The target was acylphosphatase from Thermanaerovibrio: MTLSCGDEKVALRVLVRGRVQGVGFRHFVHMKAAELGLSGFVRNVGEDQVEALLVGPRSAVEAAVEATSRGPRWSRVDQLSTQPVPLEACEDGPFRVLTSI

The starting binder was this nanobody, numbered sequentially along its chain: QVQLQESGGGLVQAGGSLRLSCAASGQTFSIKTMGWFRQAPGKEREFVALIDWDRGIRYYADSVQGRFTISRDNAETTVYLQMNSLKPEDTAVYYCAAARRRVRFYSDELDYWGQGTQVTVSS

Computed backbone of the complex, before any changes:
């Protein structure tokens, strides 16, 4: 029995606050998540937040969080919080951009 | 080699505040991530807050967002955790932790650990 040690599949909900809407932030997260092979979603929340669910290998999820913390040009990330999500609550599939809430 | 020393834990009533401090010494130039984890009895050590040292970006567990504030003193490689609106579920041993790589939220990825400081929040 072989397991991929150190790169277990995880799911992490990320909430970003700052100048993160109207600056291409959701597109940036989408492209990075696709590049890293992640499932999940990204969407705007309220007037100054972006929410993402990042599902995949731990190393890829952490890389996506790091990229998200930098954001695209013209963005400013003021706060970033995370919450682990049970994998049972997540579905596989391509990373998606969801409607704002 | 890096050594971490916490201080500031104690007993406080629910709704109260505490401030934790952690000073790093030794080869501190290698630190890229520094912050706090906690472990309640019978539970796994969990992420609380971290600072990306070079960029100053702060990361929080959702459970403490808005109540806890992490900050730093670059000159002395020291981080602080201001804990406000404490709840009984915040009761835990709080560990200062640091890593040579950025953005590490899982305890097995941190390179250096303090001895821990007990925070007890009574109802």
């Amino acid at each position: 029995m072989t397991l991929s040690c150190g790169d277990e599949k995880v799911a992490l909900r990320v909430l970003v606050r700052g100048r993160v809407q109207g600056v291409g932030f959701r597109h940036f997260v989408h492209m990075k998540a696709a590049e890293l092979g992640l499932s999940g979603f990204v969407r705007n929340v309220g007037e100054d937040q972006v929410e993402a669910l990042l599902v995949g290998p731990r190393s890829a999820v952490e890389a996506a969080v790091e990229a998200t913390s930098r954001g695209p040009r013209w963005s400013r990330v003021d706060q970033l919080s995370t919450q682990p999500v049970p994998l049972e609550a997540c579905e596989d599939g391509p990373f998606r951009v969801l409607t704002s809430i | 080699q890096v050594q971490l020393q916490e201080s500031g834990g104690g007993l406080v009533q629910a709704g109260g505040s505490l401030r934790l401090s952690c000073a790093a010494s030794g080869q501190t130039f290698s630190i890229k991530t520094m912050g706090w984890f906690r472990q309640a009895p019978g539970k796994e050590r969990e992420f609380v807050a971290l600072i990306d040292w070079d960029r100053g970006i702060r990361y929080y567990a959702d459970s403490v967002q808005g109540r806890f504030t992490i900050s730093r003193d670059n000159a002395e490689t020291t981080v602080y955790l201001q804990m406000n609106s404490l709840k009984p579920e915040d009761t835990a041993v709080y560990y200062c932790a640091a890593a040579r790589r950025r953005v590490r939220f899982y305890s097995d990825e941190l390179d250096y650990w303090g001895q821990g400081t007990q925070v007890t929040v009574s109802s």

Every structure and every change in binding that follows was computed by a model, and none was measured.

## Design 1: D108Q

If you made D108Q in the starting binder, predicted binding went down sharply. D108, in the CDR3 loop, had formed a salt bridge with R58 on a target helix. Glutamine removed the negative charge, and the binder could no longer be placed reliably. The charge may have mattered in this particular sequence, which remained the working design.

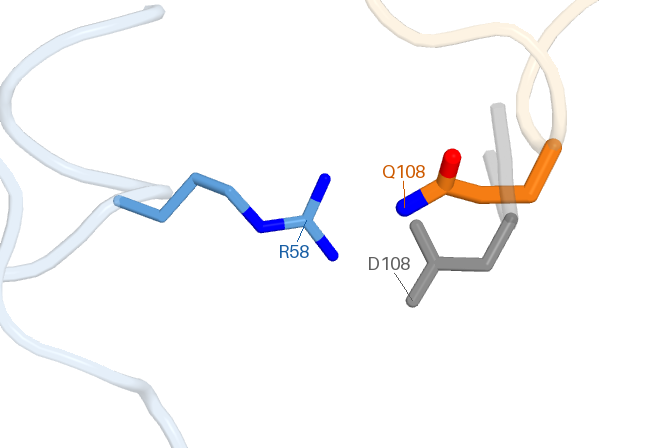
Here is D108Q beside target R58, with the old side chain in gray, the new one in orange and the target in blue. Dashes in these pictures mark polar contacts in a single prediction; a bond that most other predictions lack is treated as absent in the text.

## Design 2: Y106R/D108N

With Y106R/D108N introduced, predicted affinity fell steeply. In CDR3, Y106 had rested against target R58 and E62, while D108 paired with that same arginine. No trustworthy pose emerged, and the pair was dropped. Adding a positive charge and removing a negative one beside an arginine could have caused repulsion.

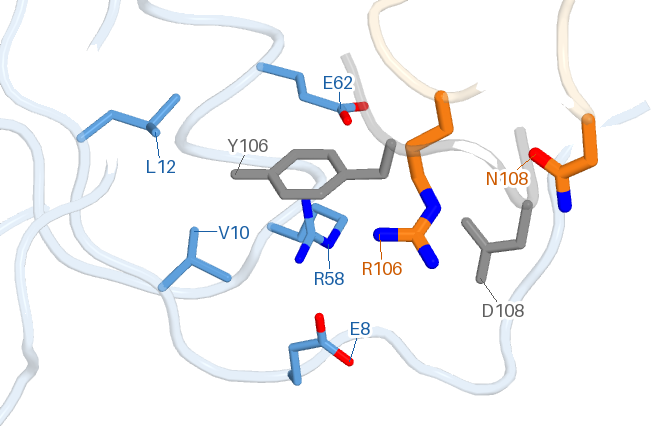
Y106R/D108N is shown with target V10, L12, R58 and E62.

## Design 3: R58T/Y59F/A99N/F105L

The predicted effect of R58T/Y59F/A99N/F105L, judged against the working design, was an improvement. In CDR2, the binder's own R58 had only grazed target L80, whereas T58 made backbone-to-backbone hydrogen bonds with D78 and L80 on a target strand. Binder F59 still lay against target S69 and L80, but without tyrosine's hydrogen bond to S69 or its contact with V65.

In CDR3, N99 stayed clear of the target, and L105 kept a backbone hydrogen bond to target E62 while losing touch with V65. Better strand pairing may have outweighed the losses, though the mutations were not separated here. All four entered the working design.

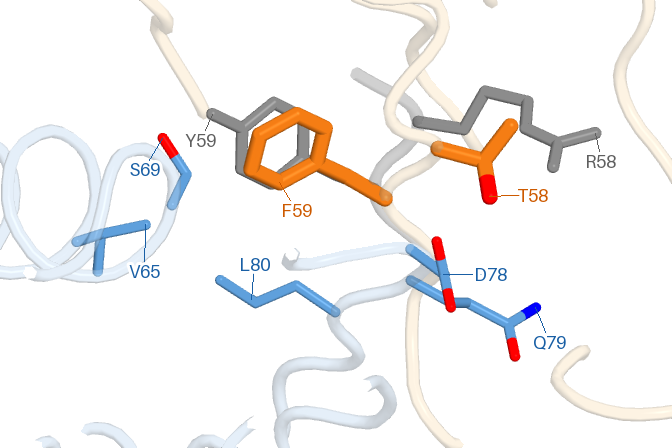
Y59F and R58T appear with target V65, S69, D78, Q79 and L80.

## Design 4: E109S

The modelled outcome for E109S was a gain. This CDR3 glutamate had formed a salt bridge with target R58, but also sat near the negative charge of target E62. Serine only brushed both, and binder L105 picked up contact with target V65. Relieving the repulsion was apparently worth more than the bridge, and S109 was kept.

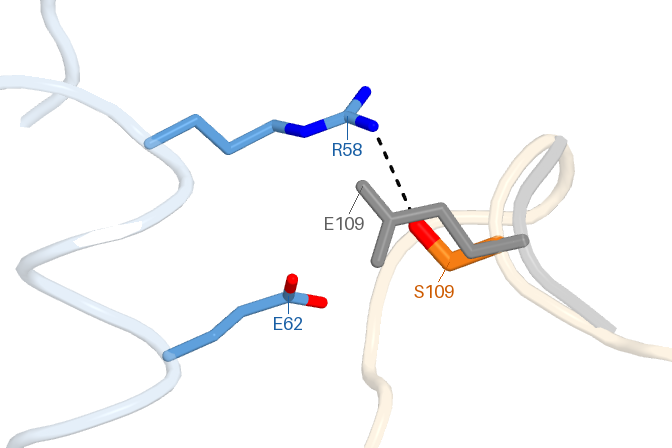
E109S is drawn with target R58 and E62.

## Design 5: I57M/T58S/R104N/S109Q

If you made I57M/T58S/R104N/S109Q, expected binding dropped a long way. In CDR2, I57 had touched target V77 and T58 had paired with the target strand, while R104 and S109 in CDR3 had made only glancing contacts. With no dependable pose, the damage could not be traced to any one mutation, and none was retained.

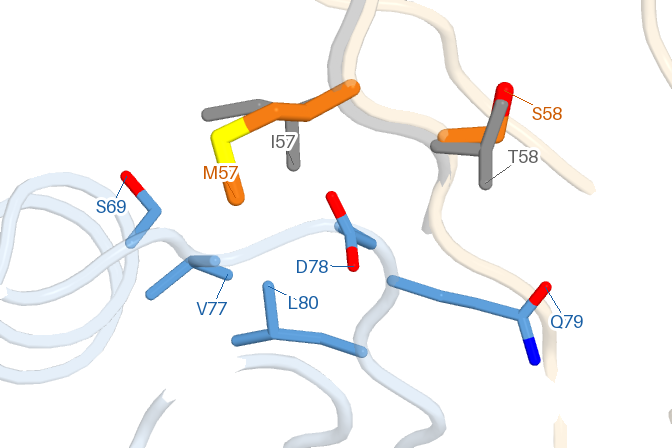
I57M and T58S are laid onto the earlier design's pose, near target S69 and V77 through L80.

## Design 6: F59Y

With F59Y introduced, computed affinity fell heavily. The restored tyrosine hydrogen-bonded to target S69 and still packed against S69 and L80, while binder V103 lost a backbone hydrogen bond to target E66. A hydroxyl must shed water to enter an interface, and perhaps the new bond did not repay that cost. Phenylalanine stayed.

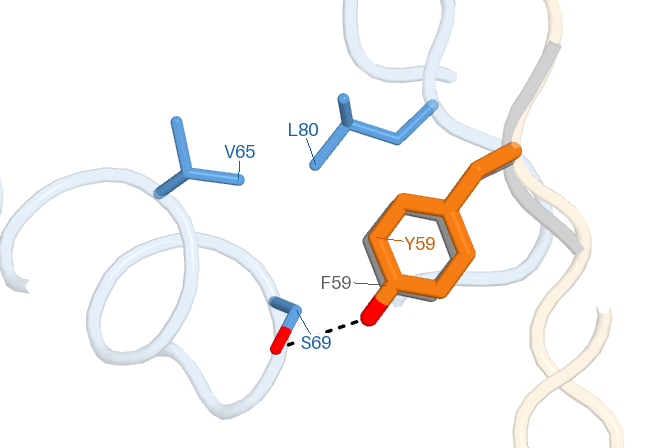
F59Y is seen alongside target V65, S69 and L80.

## Design 7: I57V

The effect of I57V on predicted binding was a large reduction. Isoleucine had leaned on target V77, and with valine, just one carbon smaller, the complex had no convincing arrangement. The extra reach may have helped seat CDR2 against the strand, so I57 remained.

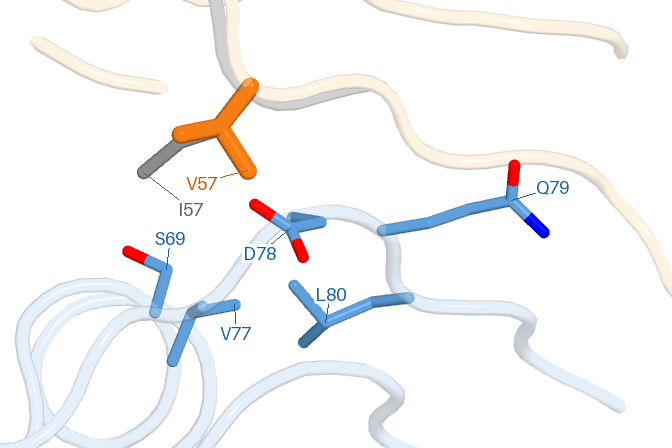
I57V is overlaid on the earlier pose, with target S69 and V77 through L80.

## Design 8: R55G/T58S

For R55G/T58S, compared with the working design, the predicted outcome was a loss. Glycine removed a CDR2 positive charge from beside target R70, which might seem helpful. But binder S58 lacked threonine's backbone bonds to target D78 and L80, and binder Y60 came away from target Q79. Threonine's branched side chain favors an extended backbone, which may have supported the pairing. Neither mutation was kept.

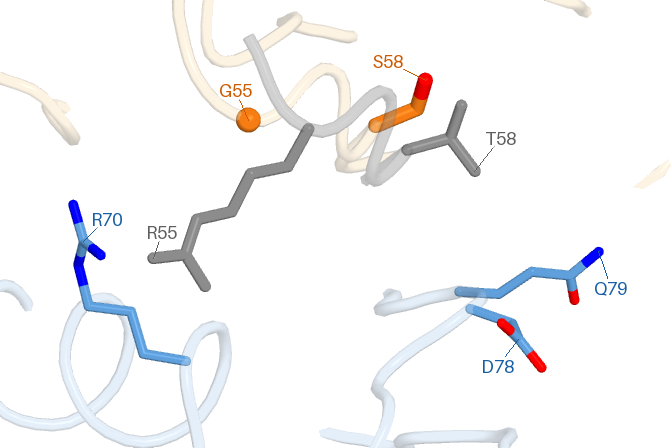
T58S and R55G are pictured with target R70, D78 and Q79.

## Design 9: R104A

If you made R104A, predicted binding went up. In this CDR3 position, arginine and alanine alike hardly reached target E62. The changes came elsewhere: binder Y106 gained a backbone hydrogen bond to that glutamate, binder S109 also bonded to it, and binder F59 met target V65. Removing the long side chain may have let the loop settle against the helix. A104 joined the working design.

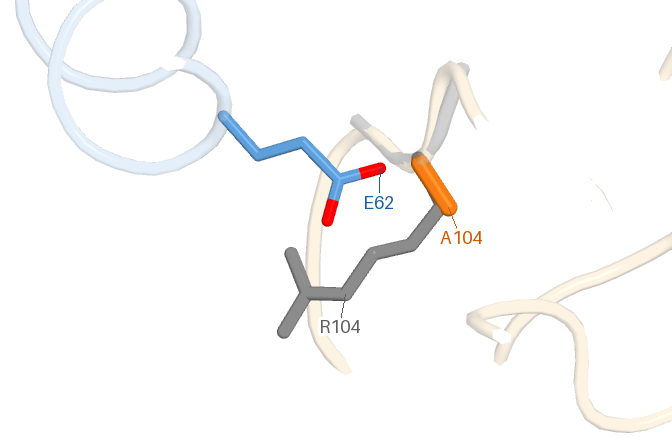
R104A is shown next to target E62.

## Design 10: D108S

With D108S introduced, modelled affinity held about steady. Serine gave up the salt bridge to target R58, and binder V103 lost its backbone bond to target E66, while framework Q65 gained contact with target S81. So the bridge seemed dispensable here, despite the earlier result with glutamine. Either serine's smaller size or the intervening mutations could account for the difference. The working design kept D108.

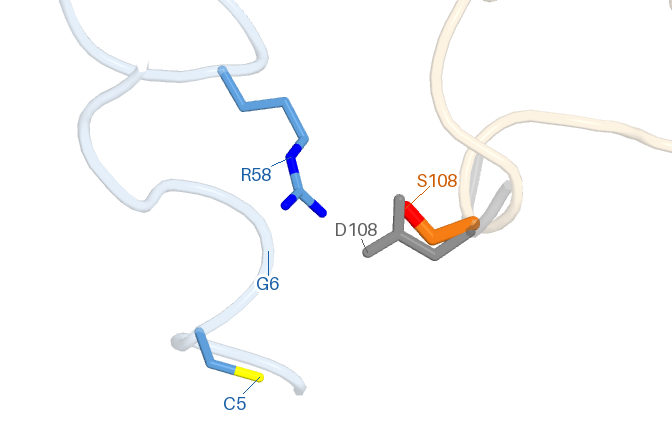
D108S appears with target C5, G6 and R58.

## Design 11: T58G/F59L/V103S/Y106L

The computed effect of T58G/F59L/V103S/Y106L was a severe reduction in binding. Binder T58 had paired with the target strand, and F59, V103 and Y106 had together covered the target helix from R58 to S69. Shrinking all four probably removed too much support, although no reliable pose was available to confirm it. The set was discarded.

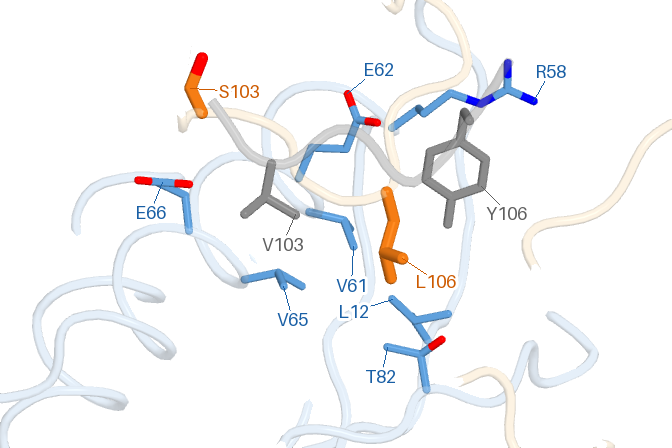
Y106L and V103S are placed on the earlier pose, with target residues including R58, E62, V65 and E66.

## Design 12: T33S/S107A

The predicted outcome for T33S/S107A was a gain, and both mutations were carried forward. Neither position 33 in CDR1 nor 107 in CDR3 had a lasting contact with the target, before or after, and binder V103 even lost its backbone bond to target E66. The contacts did not explain this result.

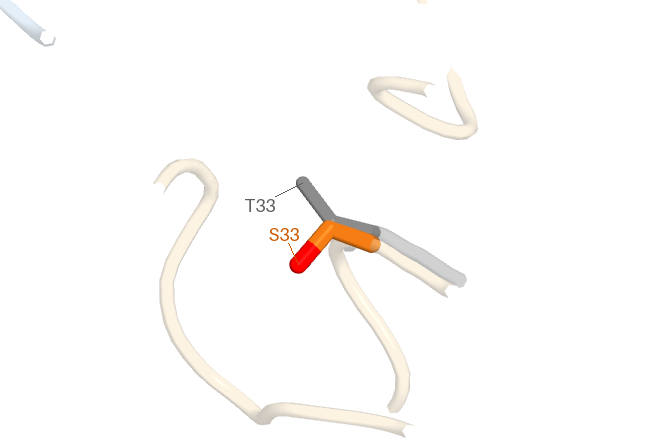
T33S is shown with no target residue near enough to draw.

## Design 13: L105H

If you made L105H, computed binding went down sharply. Leucine had packed against target V65. Histidine kept the backbone bond to target E62 and traded the V65 contact for packing and hydrogen bonds with E62 and T82. Meanwhile, binder Y106 and S109 both lost their bonds to target E62. The ring seemed to make its contacts at its neighbors' expense, and leucine stayed.

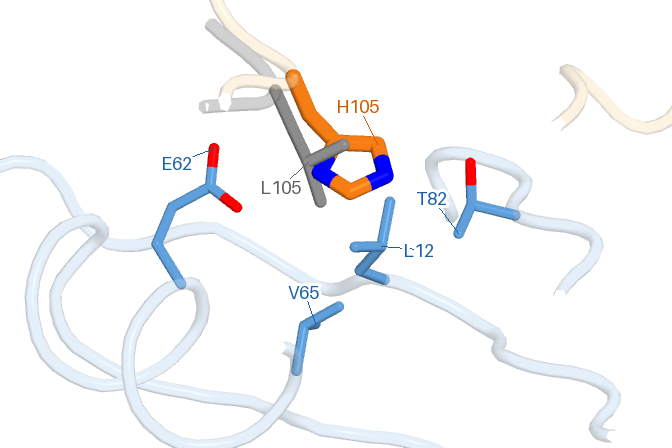
L105H is drawn among target L12, E62, V65 and T82.

## Design 14: F59W/V103P/A104P/Y106F

With F59W/V103P/A104P/Y106F introduced, predicted affinity fell far below that of the working design. Binder W59 and P103 both lost contact with target V65, F106 no longer reached target V10, and P104 remained peripheral. The hydrogen bonds from binder positions 105, 106 and 109 to target E62 all disappeared. Consecutive prolines might have distorted CDR3, but their share could not be isolated, and nothing was kept.

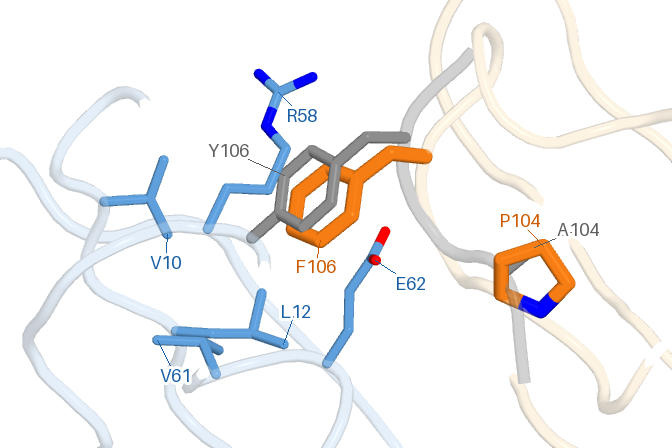
Y106F and A104P are seen with target V10, L12, R58, V61 and E62.

## Design 15: F59L

The effect of F59L on expected binding was a reduction. Phenylalanine had spanned V65 and S69 on the target helix and L80 on the strand, whereas leucine reached only L80. Being hydrophobic was apparently not enough without the ring's breadth, so F59 remained.

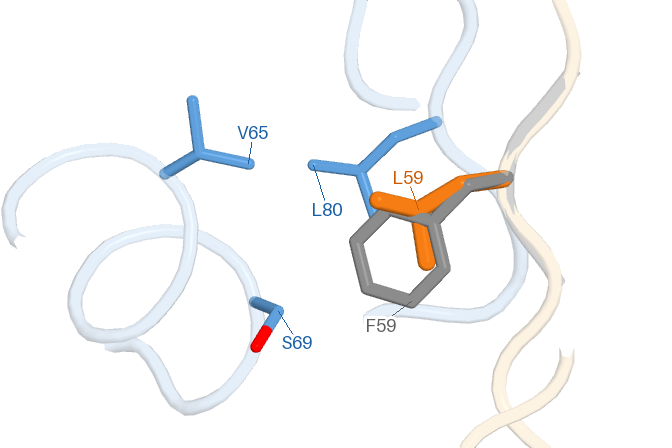
F59L is pictured beside target V65, S69 and L80.

## Design 16: T58D/F59G/R101Y/L105K

The modelled outcome for T58D/F59G/R101Y/L105K was a heavy loss, with no credible pose. Binder R101 had only skimmed target E62, but T58 had paired with the strand, and F59 and L105 had both touched target V65. Deleting a ring and bringing charges toward that nonpolar patch were plausible causes. The working design was unchanged.

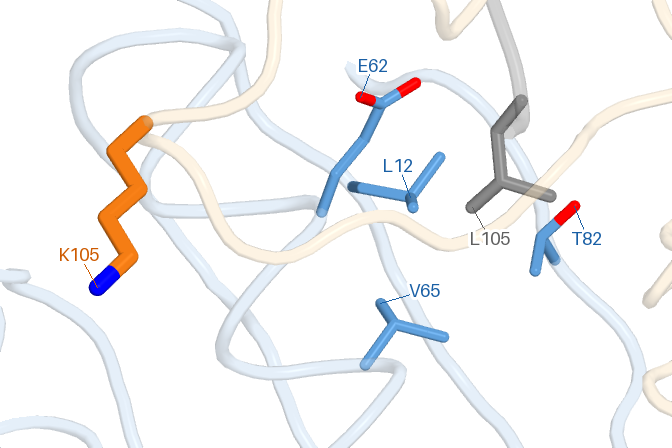
L105K is superimposed on the earlier pose, with target L12, E62, V65 and T82.

## Design 17: V103I/D108N

If you made V103I/D108N, predicted binding dropped steeply. Isoleucine kept valine's contacts with target V65 and E66 and added E62, while asparagine lay against target R58 without a salt bridge. Since serine had been tolerated at 108, the missing bridge alone was an unconvincing explanation. Crowding at 103 or a poorly suited amide at 108 might have contributed, and both were left behind.

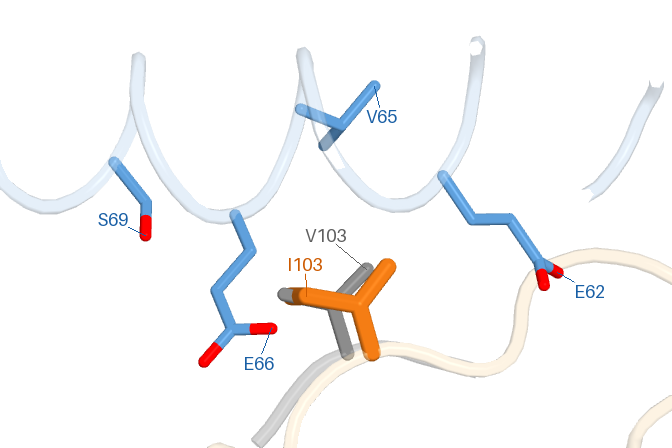
V103I appears with target E62, V65, E66 and S69.

## Design 18: L105F

With L105F introduced, computed affinity fell sharply. Phenylalanine preserved leucine's contacts with target E62 and V65 and also reached T82. Yet binder Y106 and S109 lost their hydrogen bonds to target E62, just as with histidine. Two different rings had produced the same disruption, suggesting a problem of shape, and L105 was retained.

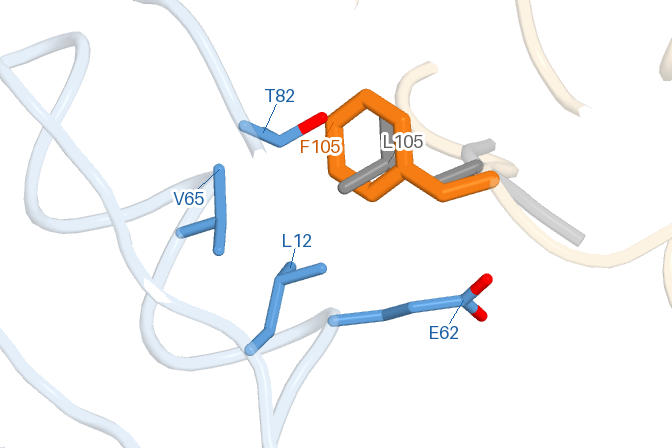
L105F is shown among target L12, E62, V65 and T82.

## Design 19: Y106L

The predicted effect of Y106L was a large reduction in binding. Leucine still touched target R58 and E62 and kept the backbone bond to E62, but it fell short of V10 on a target strand. Tyrosine's length and flat face probably filled this site better, so it stayed.

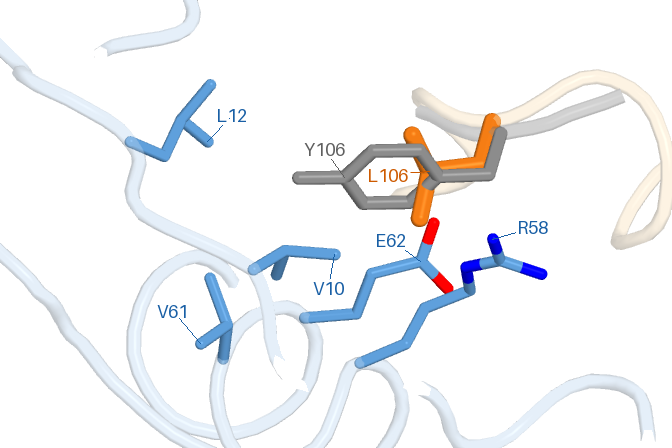
Y106L is drawn with target V10, L12, R58, V61 and E62.

## What the predictions favored

The best overall was design 12, which carried T33S/R58T/Y59F/A99N/R104A/F105L/S107A/E109S and was predicted to bind far better than the starting nanobody, with a confidently modelled interface.

Its sequence was: QVQLQESGGGLVQAGGSLRLSCAASGQTFSIKSMGWFRQAPGKEREFVALIDWDRGITFYADSVQGRFTISRDNAETTVYLQMNSLKPEDTAVYYCAANRRRVALYADSLDYWGQGTQVTVSS

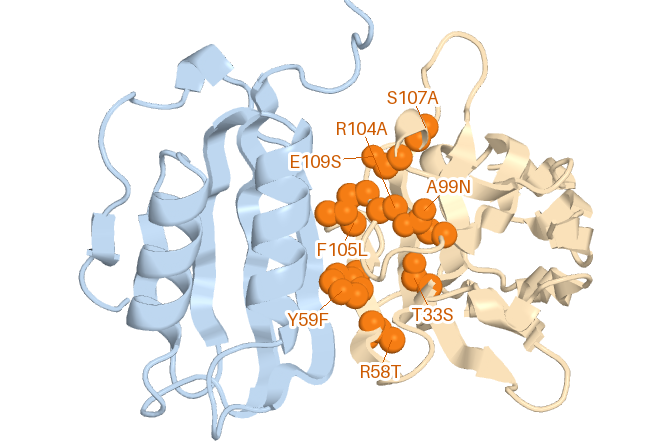
The whole final complex has the target in pale blue, the binder in pale orange and the side chains that differ from the start as orange spheres.

The predictions favored a binder that held a target strand and a helix together. Along the strand, binder T58, Y60 and D62 paired their backbones with target D78, L80 and T82, and binder Q65 bonded to target Q79. Threonine was preferred at binder position 58, with isoleucine beside it at 57. At 59, phenylalanine linked strand and helix, outperforming both tyrosine and leucine.

Along the helix, the predictions favored modest aliphatic side chains, binder V103 and L105, against target V65, and a tyrosine at 106 reaching target V10, R58 and E62. Small residues at binder positions 104 and 109 accompanied a network of hydrogen bonds to target E62. At binder position 108, aspartate paired with target R58, though serine did about as well.

The things to avoid, in these predictions, were an acid at binder position 109 facing target E62, a ring at 105, smaller side chains at 57, 59 or 106, and probably an amide at 108. Above all, added contacts were a poor trade when they cost CDR3 its hydrogen bonds to target E62.